Scientist: The target is a Bacillales protein containing a Phage-Barnase-EndoU-ColicinE5/D-RelE like nuclease 3 domain, and the binder is a nanobody. Both are numbered sequentially, without an antibody numbering scheme.

Target: MSNQDFIVDPDSKDIQIVGSIPICIAEHFEIICDLEVKMYPGSIKHLKKRHPGIFEQYFSMIPNIIGNPDYVGRNPTEPHSIELYKMISDCMLIAIKLDPSGYLYLASMYDLNNPHTKISKRLKSGRIVSFHTLRSSLK

Starting nanobody: QVQLVESGGGLVQAGDSLRLSCAASGRTYSSNLMGWFRQAPGKERERVASILIRKGRTDYADSVKGRFTISRDNAKRTLYLQMNTLKPEDTAVYYCAAIEEDISLYWGQGTQVTVSS

Predicted complex (target, then binder):
Amino acid sequence: MSNQDFIVDPDSKDIQIVGSIPICIAEHFEIICDLEVKMYPGSIKHLKKRHPGIFEQYFSMIPNIIGNPDYVGRNPTEPHSIELYKMISDCMLIAIKLDPSGYLYLASMYDLNNPHTKISKRLKSGRIVSFHTLRSSLK
Amino acid sequence: QVQLVESGGGLVQAGDSLRLSCAASGRTYSSNLMGWFRQAPGKERERVASILIRKGRTDYADSVKGRFTISRDNAKRTLYLQMNTLKPEDTAVYYCAAIEEDISLYWGQGTQVTVSS
């Protein structure tokens, strides 16, 4: 199933699949996991509370962000977390966590403050890499 | 299609060792990322160990570090889990898993490991 086929229900009371990460991301981070990304109804409540307006504005883009990010990385303080970055009008960051049972779930989503400065610093430090570069290394 | 077949489970006493095997068959033994999971009665499945095959890089759950070793044998196309110093808490069905491009994790049928005190 391509990421274009996932439709996010912003009012779901059930667990939903909101996208699938490319296998090159799982290999890059050495994570044995189901590639599909779950989103819990409790996560919607948390996102709306923590980052007012962001989920409401961007939920329909979640599958595209997950399947075709601009940058990927890890938060150094969250060893089981993957960060997916997408440059739109803002820089959207989706944090995905690995459950011990082998599934992925969307843990947070927000707009990155000072995105050009942070992207530049995180590229230089190696915290993130370009997805284009990572995908092309499989060829 | 990748098919995964586990073997080597059984009943042992605390402190014993077991080696689990996972034979990968079907289309290819081409998956680059494989691992072992386990599911104890009444609990959710959990990752035990993983290996990035082309680089030989391994990772382990904290509960098994220093006791379990994941490895592979290219000639036999077999993934192994060496389990030393077994504890009753290690009692579970153990599953081999592999990632493929177009599908979620492929799972084997599982092999039961029971550790009596």

Where is the site?

Colleague: It centres on the target loop from E30 to L35, with I23 and A26 on a helix and another stretch around P100 and S101. Every structure and binding effect here is a model prediction, not an experimental finding.

Scientist: Each nanobody mutant is compared with the best design so far, the parent sequence. First come S to K at position 104 and L to V at position 105, in CDR3. S104 hydrogen-bonds to target D34, and L105 lies against target I32, C33 and D34. Do these edits compromise binding?

Colleague: Yes, they compromise predicted binding. K104 forms a salt bridge with target E36, and V105 keeps I32 and C33 while making a backbone hydrogen bond to D34. But the pose shifts, and binder F37 loses target S101 and G102, which may outweigh the gains.

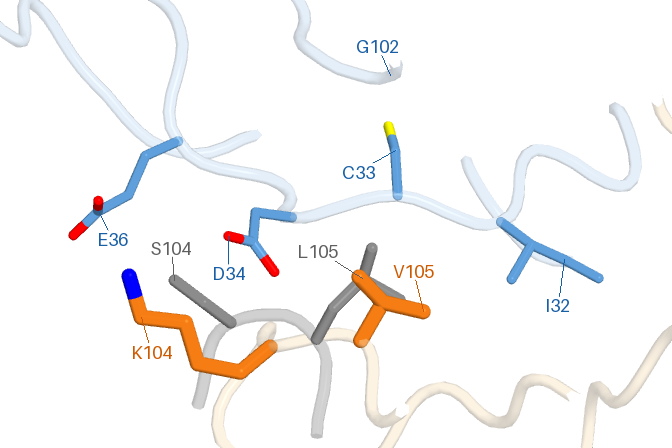
S to K at position 104 and L to V at position 105 near target I32, D34 and E36, with old side chains gray, new ones orange and target residues blue. Throughout, dashed lines are the polar contacts of just the one model drawn; the discussion ignores those that don't recur across predictions.

Scientist: Next are A to Y at position 97, which grazes target I32, and S to H at position 104, the partner of target D34. Which way does affinity move?

Colleague: Sharply downward in the prediction, with no reliable binding arrangement. Either ring might crowd the interface, but there are no contacts to confirm that.

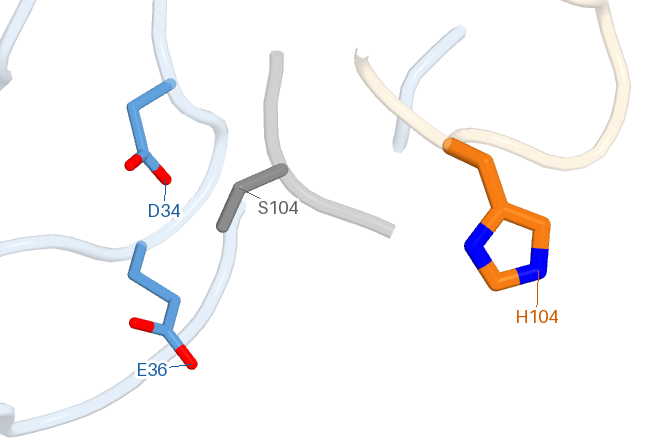
S to H at position 104, overlaid on the parent pose near target D34 and E36.

Scientist: Take R to K at position 57, in CDR2, and A to V at position 97. R57 makes a salt bridge with target E30, while A97 hardly reaches target I32. Is this mutant likely to gain or lose affinity?

Colleague: It is predicted to lose affinity. K57 keeps the salt bridge and V97 now meets I32, while binder L33 loses target I31. With contacts both gained and lost, the cause is unclear.

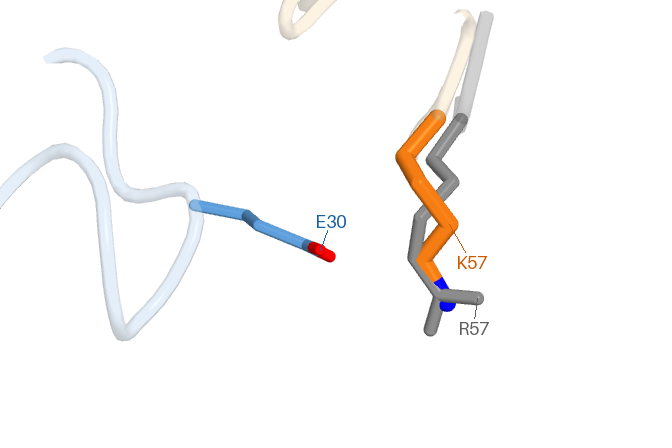
R to K at position 57 beside target E30.

Scientist: Now S to G at position 50, which rests on target I32, and S to R at position 104, which bonds to target D34. Tell me what that does to affinity.

Colleague: It lowers predicted affinity. R104 pairs with target E36, but G50 scarcely reaches I32, and binder L33 loses I32 too. The salt bridge may not repay the looser fit around that hydrophobic side chain.

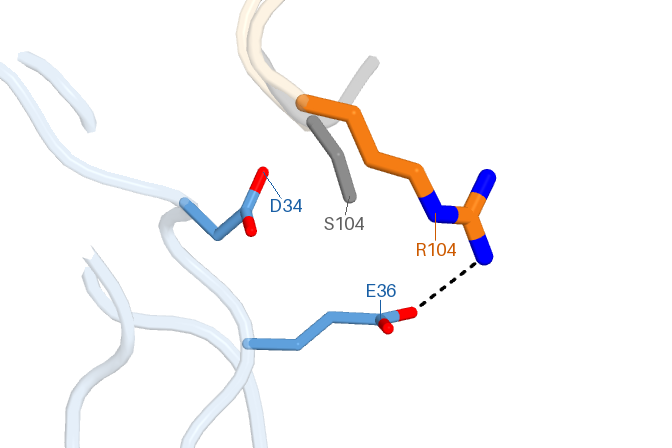
S to R at position 104 near target D34 and E36.

Scientist: Consider A to R at position 98, which skims target I32, and E to D at position 101, which leans on target I23. Does this mutant bind more tightly than the parent sequence?

Colleague: No, far less tightly in the model, and it has no dependable pose. A long, charged arginine may fit poorly in an alanine's space, though the shortened acid could also contribute.

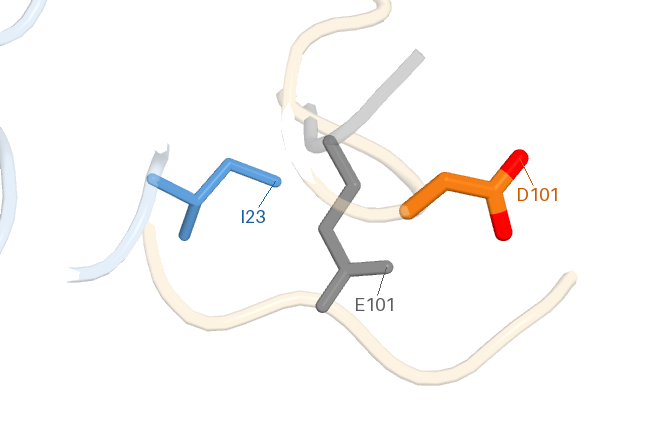
E to D at position 101 beside target I23.

Scientist: Try M to E at position 34 and E to L at position 101. M34 only brushes target I32, and E101 contacts target I23. Does binding survive intact?

Colleague: No, predicted binding weakens. E34 stays marginal, and L101 hardly meets I23 despite being hydrophobic. Binder position 34 usually faces the nanobody's core, so a charge there might disturb the fold.

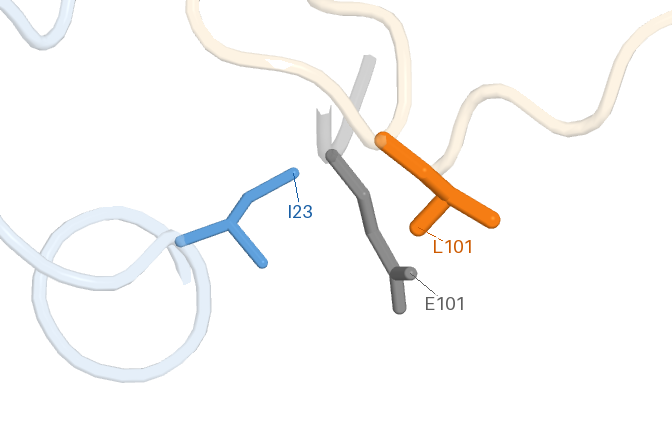
E to L at position 101 beside target I23.

Scientist: Then E to I at position 101, against target I23, with L to M at position 105, along target I32 to D34. Does this pair compromise binding?

Colleague: Yes, severely, according to the model, which cannot place the binder with confidence. Flexible methionine may fit the loop less well than leucine, or branched isoleucine may strain CDR3.

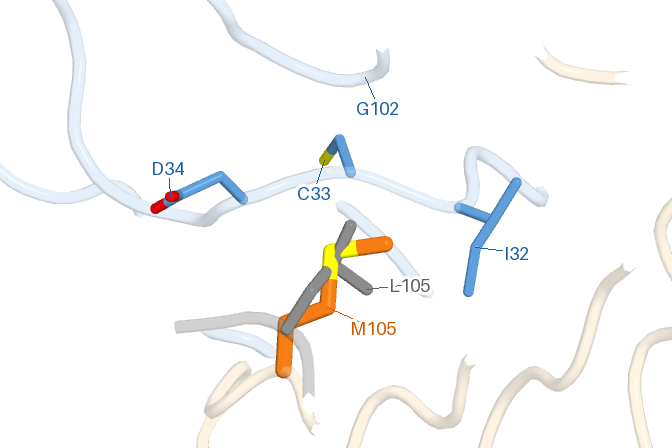
L to M at position 105, overlaid on the parent pose near target I32, C33 and D34.

Scientist: Next are L to T at position 52, which sits against target E30, and S to G at position 104, which hydrogen-bonds to target D34. Which direction does affinity take?

Colleague: Upward in the prediction, so this becomes the parent sequence. T52 still contacts E30, while G104 gives up the hydrogen bond and just brushes target L35. Polar threonine may suit the acidic neighbour, and glycine may let CDR3 bend more easily, but neither edit is tested alone.

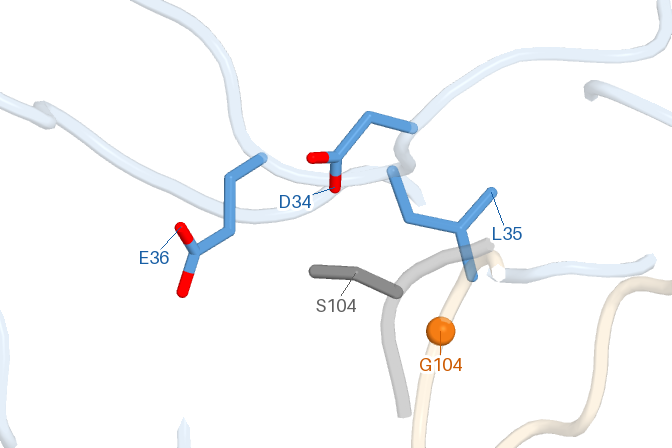
S to G at position 104 near target D34, L35 and E36.

Scientist: On that parent, take I to L at position 99 and L to Q at position 105. I99 touches target I23, I32 and L35, and L105 covers target I32 to D34. Is a gain or loss of affinity likely?

Colleague: A loss is predicted. Both new residues keep their other partners but lose I32, as do binder R47 and S50. Polar glutamine plausibly makes a poor neighbour for that isoleucine.

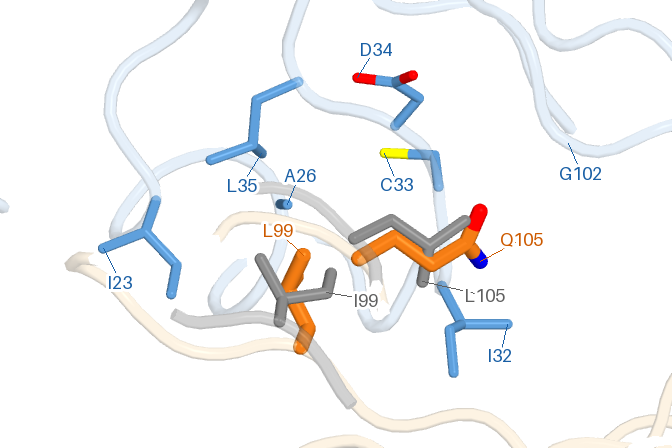
I to L at position 99 and L to Q at position 105 near target I23, I32, D34 and L35.

Scientist: Now R to L at position 57, the salt-bridge partner of target E30, and L to Y at position 105, against target I32 to D34. What does that do to affinity?

Colleague: It greatly lowers computed affinity, leaving no trustworthy pose. Leucine cannot pair with the acid, and tyrosine may be too bulky against the loop.

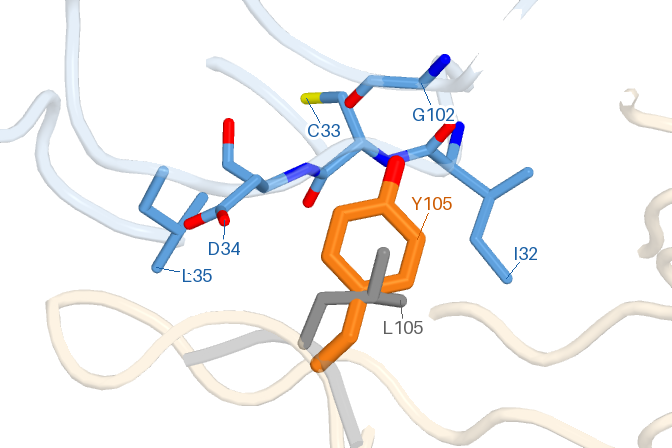
L to Y at position 105, overlaid on the parent pose near target I32, C33 and D34.

Scientist: What about S to D at position 50, next to target I32, with R to I at position 57, paired with target E30? Does that bind more tightly than the parent sequence?

Colleague: No, it is expected to bind far less tightly, and its placement is uncertain. Removing a positive charge and adding a negative one probably suits neither acidic E30 nor hydrophobic I32.

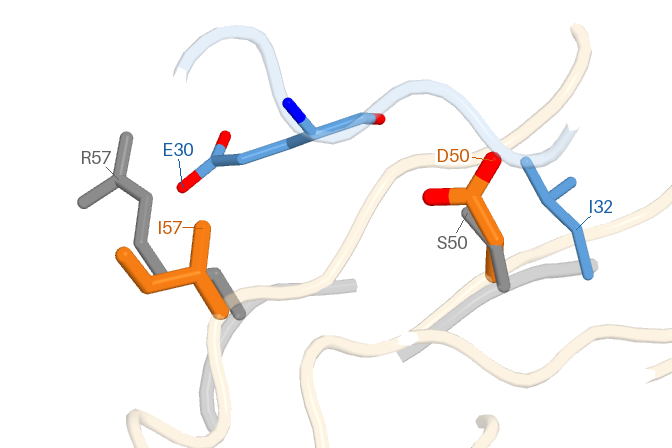
S to D at position 50 and R to I at position 57 near target E30 and I32.

Scientist: Take M to N at position 34, at the fringe of target I32, and E to I at position 101, on target I23. Does binding come through intact?

Colleague: No, modelled binding weakens greatly, without a settled pose. Asparagine might leave the nanobody's core underfilled. This is also the second large drop involving I101, although each comes with another edit.

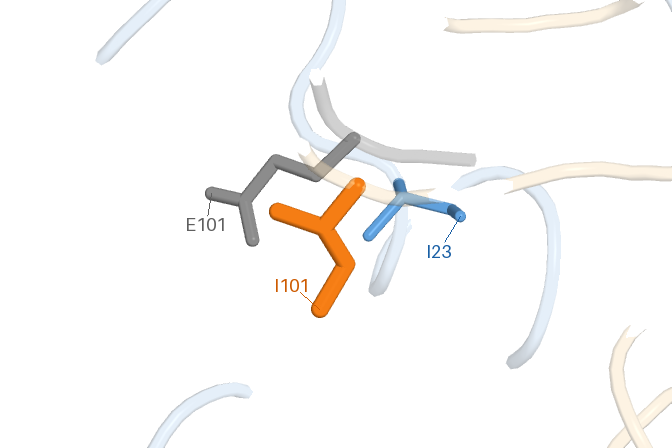
E to I at position 101, overlaid on the parent pose beside target I23.

Scientist: Next are D to R at position 59, which grazes target H80, and E to D at position 101, which contacts target I23. Do they compromise binding?

Colleague: Yes, the predicted loss is large. R59 gains a salt bridge with target E30 but approaches the positive target R74, and D101 hardly reaches I23. Binder R47 loses both target I32 and its backbone hydrogen bond with target P100. Repulsion and loosened framework contacts may outweigh the new bridge.

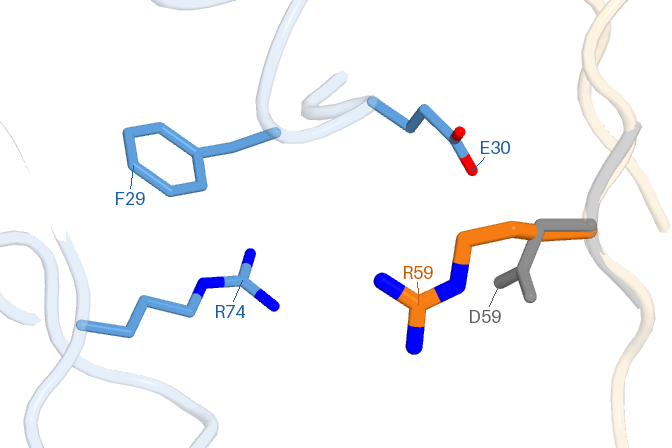
D to R at position 59 near target F29, E30 and R74, with the parent binder overlaid on the mutant's pose.

Scientist: Consider L to Y at position 33, in CDR1, and I to V at position 99. L33 now contacts target A26, E27, E30, I31 and I32, and I99 meets target I23, I32 and L35. Where does affinity go?

Colleague: Steeply downward in the model, with no convincing pose. Tyrosine may overfill a closely surrounded position, while the shorter valine may leave a gap.

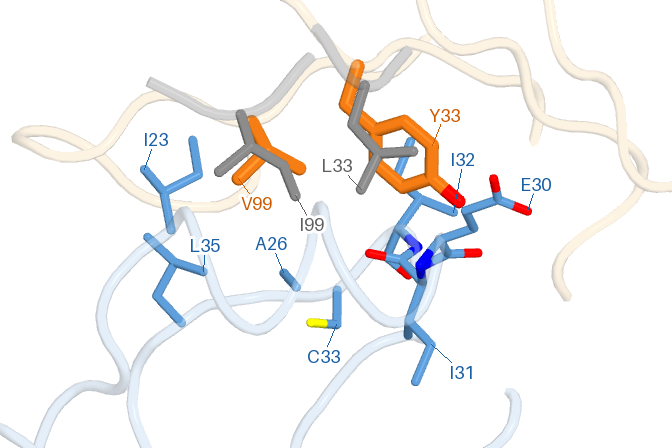
L to Y at position 33 and I to V at position 99 near target I23, A26, I31, I32 and L35.

Scientist: Now N to Y at position 32 and D to E at position 59, which only skim target E27 and H80, respectively. Is this mutant likely to gain affinity or lose it?

Colleague: It is expected to lose affinity. Y32 reaches target I23 and L138, while binder E101 loses I23. E59 sits near target E30, and repulsion between those acids may cost more than the ring adds.

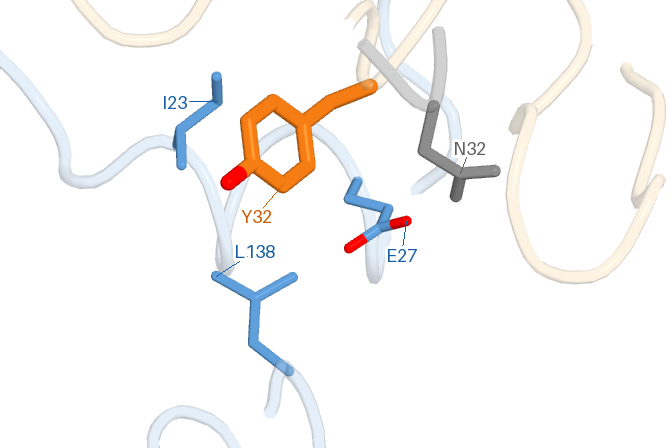
N to Y at position 32 near target I23, E27 and L138.

Scientist: Try I to L at position 99 with E to V at position 100. I99 lies against target I23, I32 and L35, and E100 only brushes I23 and L35. Tell me what happens to affinity.

Colleague: Predicted affinity rises, and this becomes the parent sequence. L99 keeps I23 and L35 but not I32, V100 only grazes I23, and binder E101 comes away from I23. Those contacts don't explain the gain, though shedding a negative charge near an acidic site may help. L99 also appears in the weaker mutant with Q105, so the accompanying edit matters.

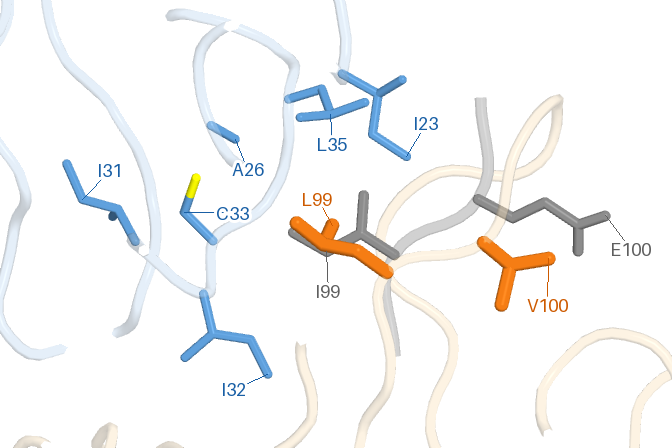
I to L at position 99 and E to V at position 100 near target I23, I32 and L35.

Scientist: From there, take T to A at position 28 and D to S at position 102. Neither has a steady target contact. Does this mutant bind more tightly than the parent sequence?

Colleague: No, about as tightly in the prediction, so the edits are not kept. Neither new residue engages the target consistently, which probably explains it.

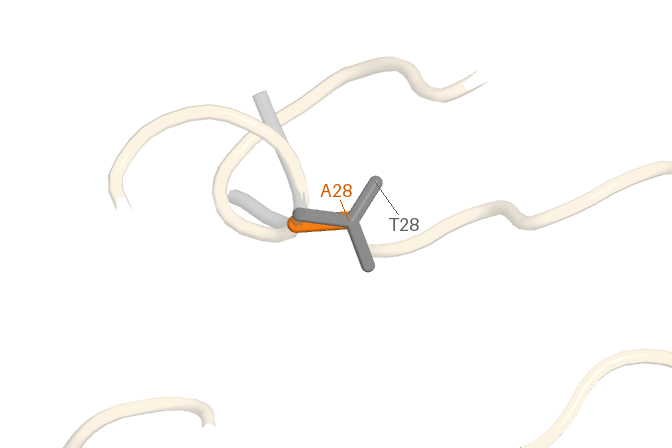
T to A at position 28, with no target residue near enough to draw.

Scientist: Then S to I at position 50, against target I32, and R to K at position 57, paired with target E30. Does binding survive these edits intact?

Colleague: No, it is predicted to weaken greatly. I50 touches E30 and I32, and K57 keeps the salt bridge. However, binder R47 and L105 lose I32, and R47 loses its backbone bond to target P100. The larger isoleucine may wedge the surfaces apart, although K57 also features in an earlier loss.

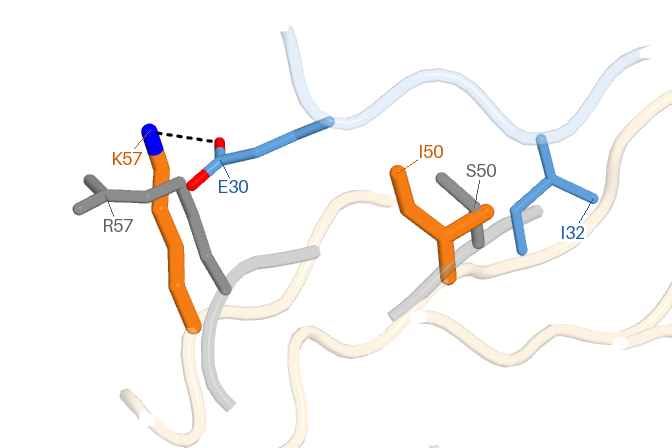
S to I at position 50 and R to K at position 57 near target E30 and I32.

Scientist: Which design is best overall?

Colleague: The one with L to T at position 52, I to L at position 99, E to V at position 100 and S to G at position 104. Its predicted binding is far better than the starting nanobody's, and its interface is modelled with confidence.

Final sequence: QVQLVESGGGLVQAGDSLRLSCAASGRTYSSNLMGWFRQAPGKERERVASITIRKGRTDYADSVKGRFTISRDNAKRTLYLQMNTLKPEDTAVYYCAALVEDIGLYWGQGTQVTVSS

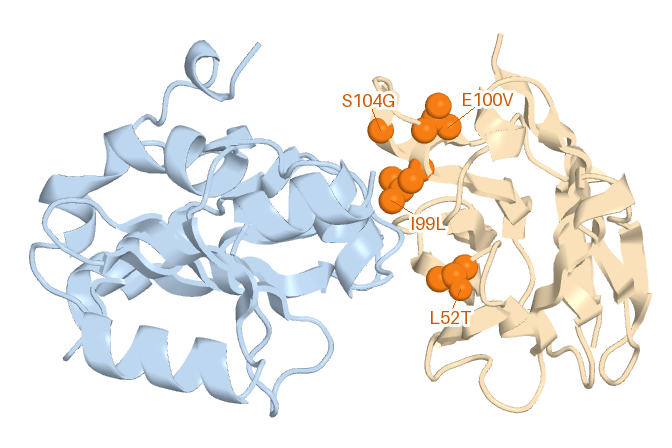
The final complex, with the target pale blue, the binder pale orange and side chains that differ from the start as orange spheres.

Scientist: So what does this target want from a binder?

Colleague: The predictions favor a close fit around target I32, supplied by binder L33, F37, R47, S50 and L105. That means leucine at positions 33 and 105 and a small serine at 50, with hydrophobic L99 covering target I23 and L35.

They also favor arginine facing the acids, with binder R57 on target E30 and binder R45 on target D34. The framework holds the neighbouring stretch through hydrogen bonds from R45 and R47 to the backbone of target S101 and P100, respectively. Smaller residues at binder positions 52 and 104 are favored together, as are L99 and an uncharged V100.

Because the edits come in pairs, individual preferences remain inferences. Still, the predictions argue against bulk at binder positions 33, 50, 97, 98 and 104, polar replacements for M34, and exchanging R57, D59, E101 or L105 for the residues tried. They also disfavor adding a salt bridge at the expense of the fit around target I32 or the framework's contacts.